Client: A tyrosine on one strand of my target, a putative endonuclease from Bacteroidota, sits within the site my nanobody is modelled to cover.

The target is: MYYVYILYSPTKDKYYIGYTGQLTDRFQRHQQGRSKSTKAGRPWLIAYLERFDDPTGAYRRESYIKKQKSRKYVQALVDSYHANPFPLPSQ

The starting nanobody is: QLQLVESGGGLVQAGGSLRLSCTASGSVLFEGWFRQGPGKEREFVAYITVSSGITYYADSVKGRFTISRDNAKNTLYLQMNSLKSEDTAVYYCAAPGASSDYGRKVWGKGTRVTVSS

Modelled complex:
Amino acid sequence: MYYVYILYSPTKDKYYIGYTGQLTDRFQRHQQGRSKSTKAGRPWLIAYLERFDDPTGAYRRESYIKKQKSRKYVQALVDSYHANPFPLPSQ
Amino acid sequence: QLQLVESGGGLVQAGGSLRLSCTASGSVLFEGWFRQGPGKEREFVAYITVSSGITYYADSVKGRFTISRDNAKNTLYLQMNSLKSEDTAVYYCAAPGASSDYGRKVWGKGTRVTVSS
């Protein structure tokens, strides 16, 4: 199971987009400051999740979202997710 | 047109407790508290996800402050215990800005907390 995720930083008022096959581990790395790209924006909260059966689908989706370079587009995804969220894995 | 209104600030002795409230005029997905002390930049305090209730805290307040929400009243709370002089600040309620507006993060007007020694 693979995920495209969007994190929100309350301190920076910014979104970060990624994908992973190990969501719990990847999110902990961000929160622990073990990722240079997200260290300054801690703490992060999960704002959007999208599930994929394979890594290629997840990679293509993450790339598409990043290519838009649009806070408006990202916010629309976040809004749609919170209308119908699903439980976090490995809880 | 989202409006956030804080209340509950005041003067309290060190070691004491205080509860802040923030009422939202519309739907929010995440909501939280920031504070600005004298001569300091505004800093993150705590955030909560409305639907799942997951909480996040700044290290300086973890274990002393508790963020919570009454979704029926659309009201955010910050329970502040074991207060220290360094907690003296104006406390602001905040939520992410709408993408379709020219607005940034939505802020309340603030409520002042003074911790006396």

Consultant: That is target Y8, which meets nanobody F30, Y47 and P96. Every structure and binding outcome we discuss is computed, not measured.

Client: Does mutating the nanobody from P to V at position 96 and K to N at 105 strengthen binding?

Consultant: No, predicted binding gets far weaker. Originally, P96 touches target Y8, while K105 hydrogen-bonds to the backbone of target P10 and rests against D13. The variant cannot be placed reliably, so neither mutation can be singled out.

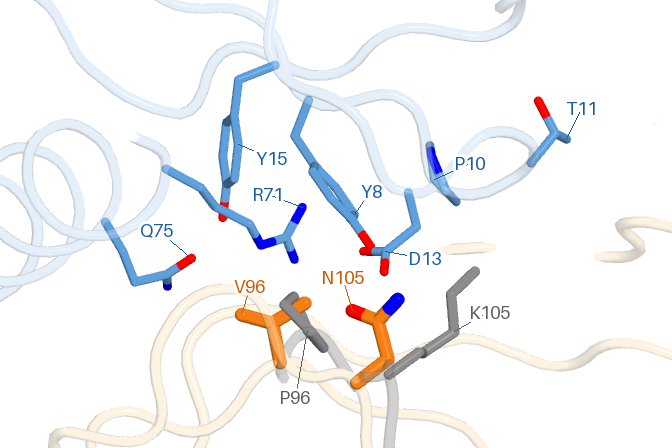
P96V and K105N overlaid on the earlier pose near target Y8, P10 and D13, with old side chains gray, new ones orange and target residues blue. Here and below, any dashes link polar atoms that lie close in one sampled model; a bond that most other predictions lack is treated as absent in the text.

Client: Will the target be bound less tightly after E to Q at position 31 and Y to F at 47?

Consultant: No, more tightly in the prediction, so both carry forward. Position 31 has no lasting contact either way. Without the hydroxyl, F47 keeps target P10 and L45 but leaves Y8. Nanobody G97 gains a backbone hydrogen bond to target Q75. The nonpolar patch may prefer phenylalanine, though either mutation could be responsible.

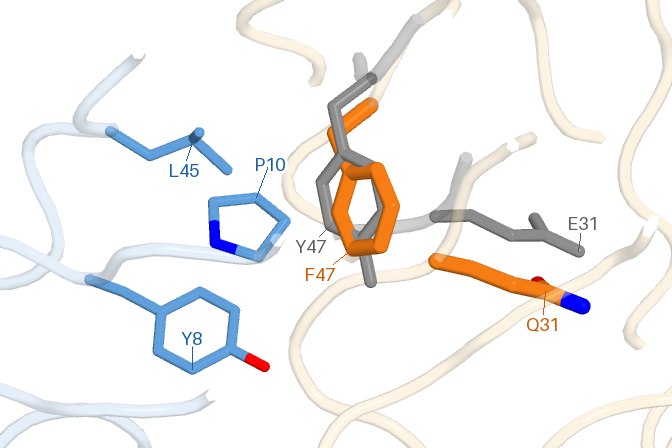
Y47F and E31Q with target Y8, P10 and L45.

Client: Following F to R at position 30 and S to A at 52, how does the variant compare with the best design so far?

Consultant: It is predicted to bind far worse, with no dependable placement. F30 nestles among target Y8, L45, A47 and V78, probably a poor home for a charge. Alanine also removes the hydroxyl that S52 offers target H82.

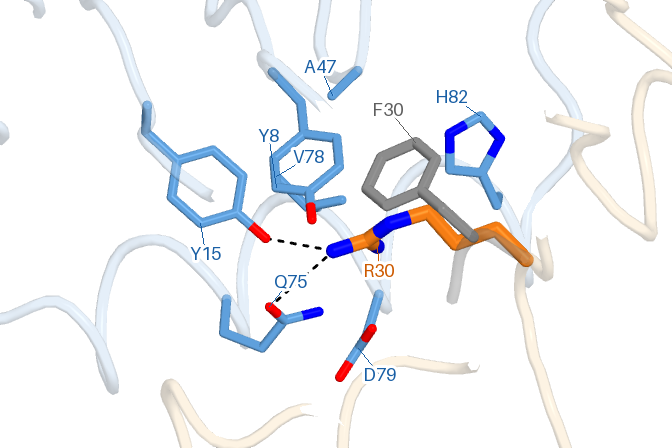
F30R with target Y8, A47 and V78.

Client: Give a verdict on Y to G at position 102: tighter, looser or the same?

Consultant: Tighter, as modelled, and it is kept. The tyrosine has no steady partner, whereas the glycine backbone hydrogen-bonds to target R71. Nanobody S99 also gains contact with target Q75 and a hydrogen bond to D79. Glycine may let the loop settle against this helix.

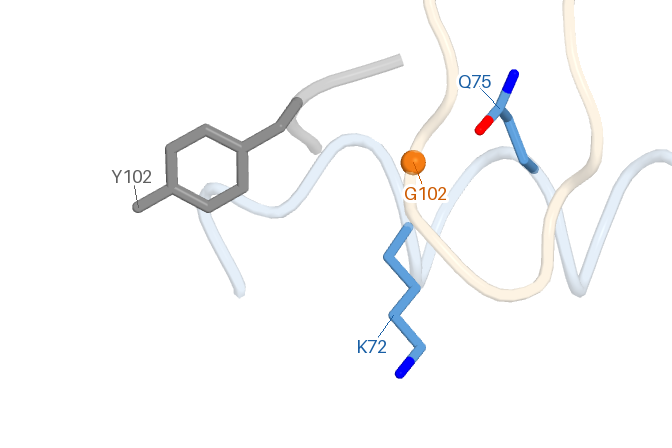
Y102G near target K72 and Q75, with the old nanobody overlaid on the new pose.

Client: Is S to G at position 100 worth synthesizing for tighter binding?

Consultant: Probably not; predicted binding looks unchanged, so S100 stays. Serine has no stable contact, while the variant adds backbone hydrogen bonds from G100 to target K72 and from G102 to target Q75, without evident benefit.

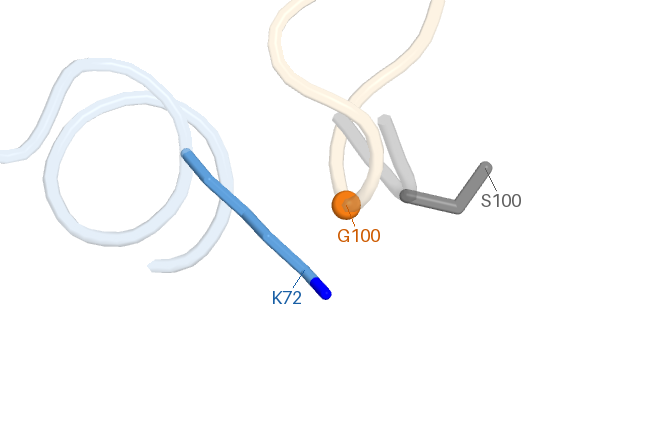
S100G with target K72.

Client: Do F to L at position 47 and R to W at 104 strengthen binding?

Consultant: No, computed binding is far weaker, and the arrangement is uncertain. F47 covers target P10 and L45, and R104 lies against target R71. Removing that like-charge pairing sounds helpful, but tryptophan's bulk or the loss of the ring at 47 may outweigh it.

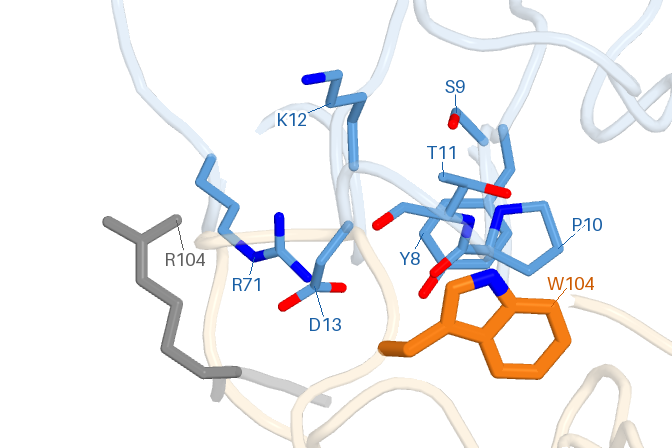
R104W overlaid on the earlier pose near target D13 and R71.

Client: Will the target be bound less tightly after F to V at position 30?

Consultant: Yes, far less tightly, by prediction. Valine retains target Y8 and L45 but loses A47, V78 and H82, and nanobody F34 and F44 both leave target P10. This single mutation suggests that the large ring anchors the interface by bridging strands and helix.

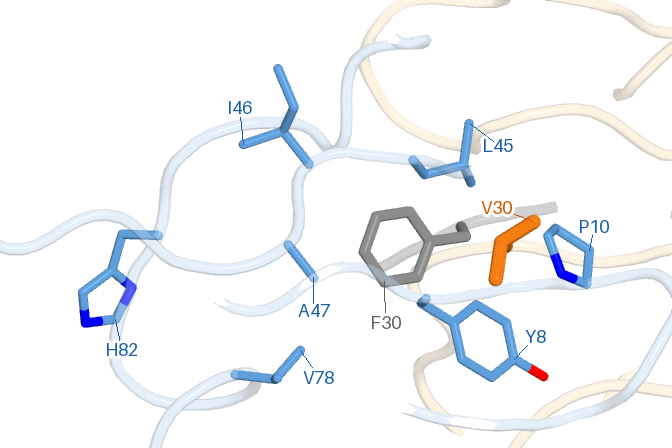
F30V with target Y8, L45, A47, V78 and H82.

Client: How does S to L at position 99 with G to N at 103 compare?

Consultant: It is expected to bind worse than the best design so far. L99 touches target K72, giving up serine's Q75 contact and D79 hydrogen bond. N103 keeps the backbone bond to target R71 but loses the one to Q75. Those polar links probably matter.

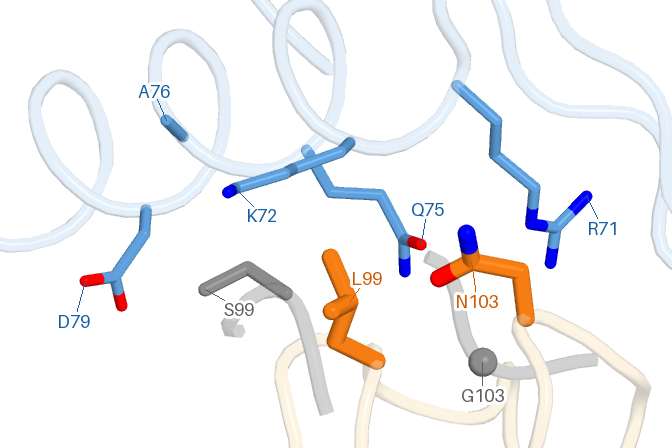
S99L and G103N with target R71, K72, Q75 and D79.

Client: What is the verdict on R to K at position 104 and K to E at 105?

Consultant: Far looser in the prediction, with no trustworthy pose. Position 104 stays positive, but the charge reverses at 105, where lysine hydrogen-bonds to target P10 and D13. Glutamate could be repelled by that aspartate.

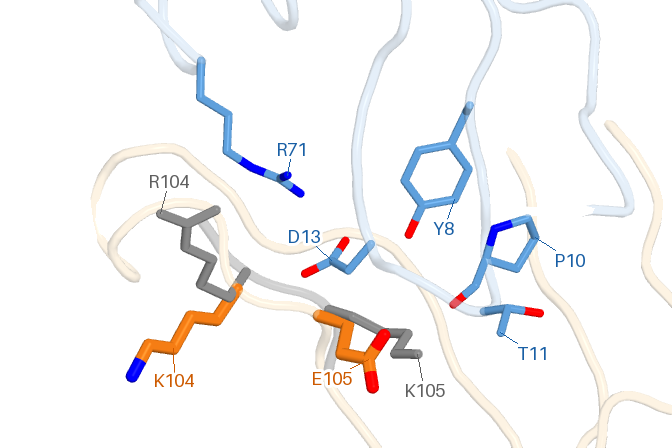
R104K and K105E overlaid on the earlier pose near target P10, D13 and R71.

Client: Is Y to I at position 56 with R to W at 104 worth making?

Consultant: No, it is predicted to bind far worse, and no clear complex emerges. Y56 touches target L45 and hydrogen-bonds to the I46 backbone, which an isoleucine side chain cannot do. Replacing R104 beside target R71 may also contribute.

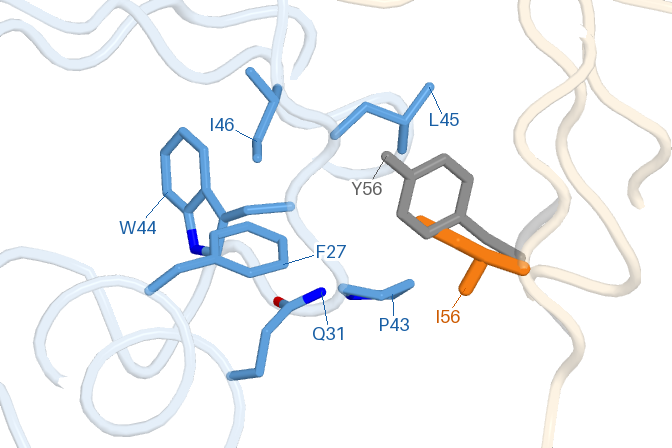
Y56I overlaid on the earlier pose near target L45 and I46.

Client: Do F to W at position 47 and Y to I at 56 strengthen binding?

Consultant: No, modelled binding gets weaker. W47 adds target Y8 to P10 and L45, but nanobody F30 loses that tyrosine, perhaps through crowding. I56 touches target P43 and L45 without the hydrogen bond to I46.

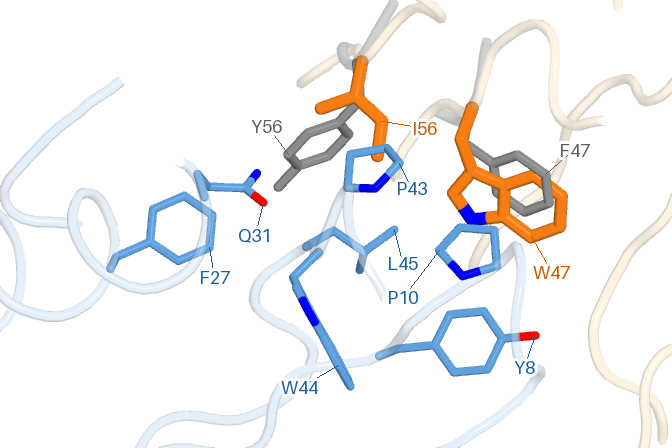
F47W and Y56I with target Y8, P10, P43 and L45.

Client: Will the target be held less tightly after G to D at position 102 and K to A at 105?

Consultant: Yes, far less tightly as computed, with the docking unresolved. Aspartate may restrict the backbone where G102 bonds to target R71, and alanine lacks lysine's reach toward the target P10 backbone.

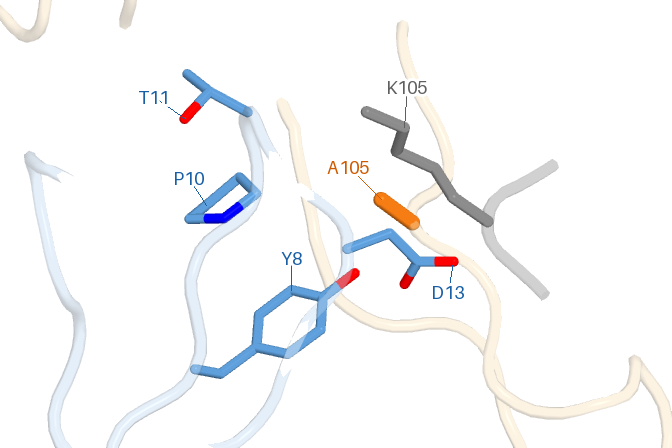
K105A with target P10 and D13.

Client: Following L to S at position 29 and P to V at 96, how does binding compare?

Consultant: It is predicted to be comparable, so neither is kept. S29 loses target V78, hydrogen-bonds to D79 and still touches H82. V96 meets target Y8 as proline does. That tolerance suggests K105N was the costlier half of its earlier pairing with P96V.

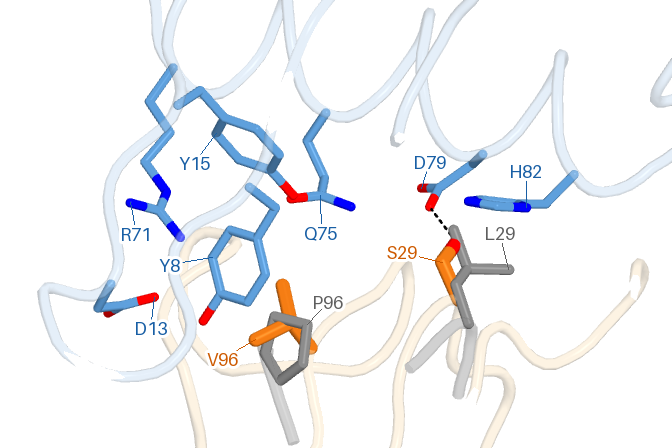
L29S and P96V with target Y8, D79 and H82.

Client: Tighter, looser or the same for F to L at position 47 and P to T at 96?

Consultant: Far looser, as modelled. L47 still reaches target P10 and L45, but T96 only grazes target Y8, which proline lies against. Hydrogen bonds from Y56 to target I46 and G103 to target Q75 also disappear, suggesting a wider loss of fit.

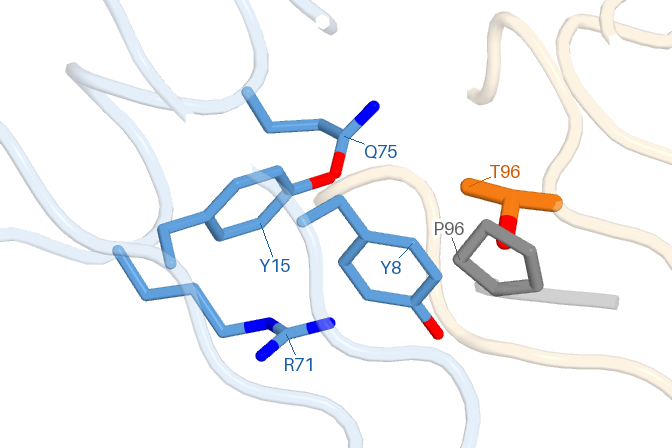
P96T with target Y8, Y15 and Q75.

Client: Is F to Y at position 47 with S to G at 51 worth synthesizing?

Consultant: No, expected binding is far worse. Y47 keeps target P10 and L45, while G51 loses serine's hydrogen bond to target H82. The same Y56 and G103 bonds vanish again. Either adding a hydroxyl at 47 or removing one at 51 could be responsible.

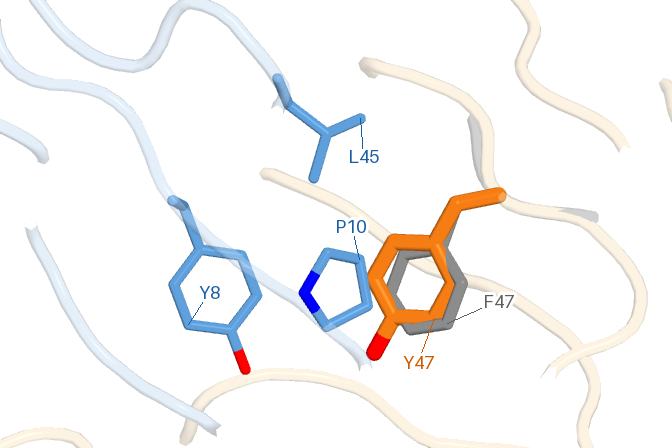
F47Y with target Y8, P10 and L45.

Client: Do L to V at position 29 and G to A at 97 strengthen binding?

Consultant: Yes, predicted binding strengthens, and both carry forward. V29 keeps target H82 but loses V78 and D79, while A97 preserves the backbone bond to target Q75. The contacts do not explain the gain; alanine might stiffen the loop.

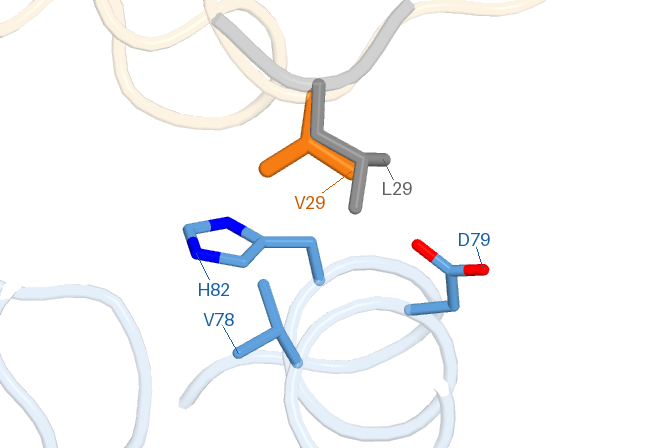
L29V with target V78, D79 and H82.

Client: Will the target be bound less tightly after S to L at position 99 and K to Y at 105?

Consultant: Yes, far less tightly in the prediction, with no settled binding mode. Leucine lacks the hydroxyl S99 offers target D79, and tyrosine removes the positive, flexible side chain beside target P10 and D13. Both losses plausibly hurt.

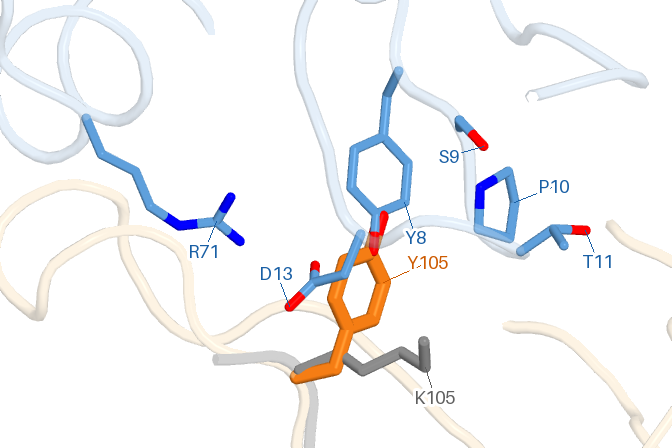
K105Y overlaid on the earlier pose near target P10 and D13.

Client: Which design is best overall?

Consultant: The one carrying L29V, E31Q, Y47F, G97A and Y102G. It has a confidently modelled interface and is predicted to bind far better than the start.

Its sequence is: QLQLVESGGGLVQAGGSLRLSCTASGSVVFQGWFRQGPGKEREFVAFITVSSGITYYADSVKGRFTISRDNAKNTLYLQMNSLKSEDTAVYYCAAPAASSDGGRKVWGKGTRVTVSS

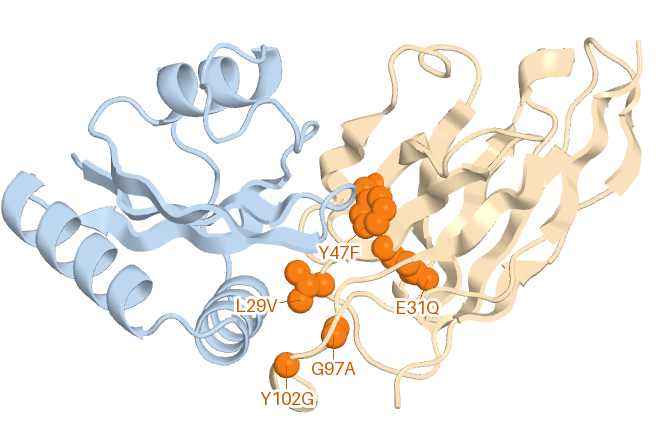
The final complex, with the target pale blue, the nanobody pale orange and side chains that differ from the start as orange spheres.

Client: What does this target want from a binder?

Consultant: The predictions favor an aromatic core. Nanobody F30 spans target Y8, L45, A47 and H82, while F34, F44 and F47 surround target P10, and Y56 lies against target L45.

Around that core they favor hydrogen bonds: S51 to target H82, S99 to target D79, and K105 to target P10 and D13. Small residues at nanobody positions 97, 102 and 103 appear to let the loop backbone approach target R71 and Q75.

They argue most clearly against shrinking F30. Charging it, replacing K105 or F47, and putting isoleucine at 56, leucine at 99 or tryptophan at 104 also look unfavorable, though that evidence comes from paired mutations.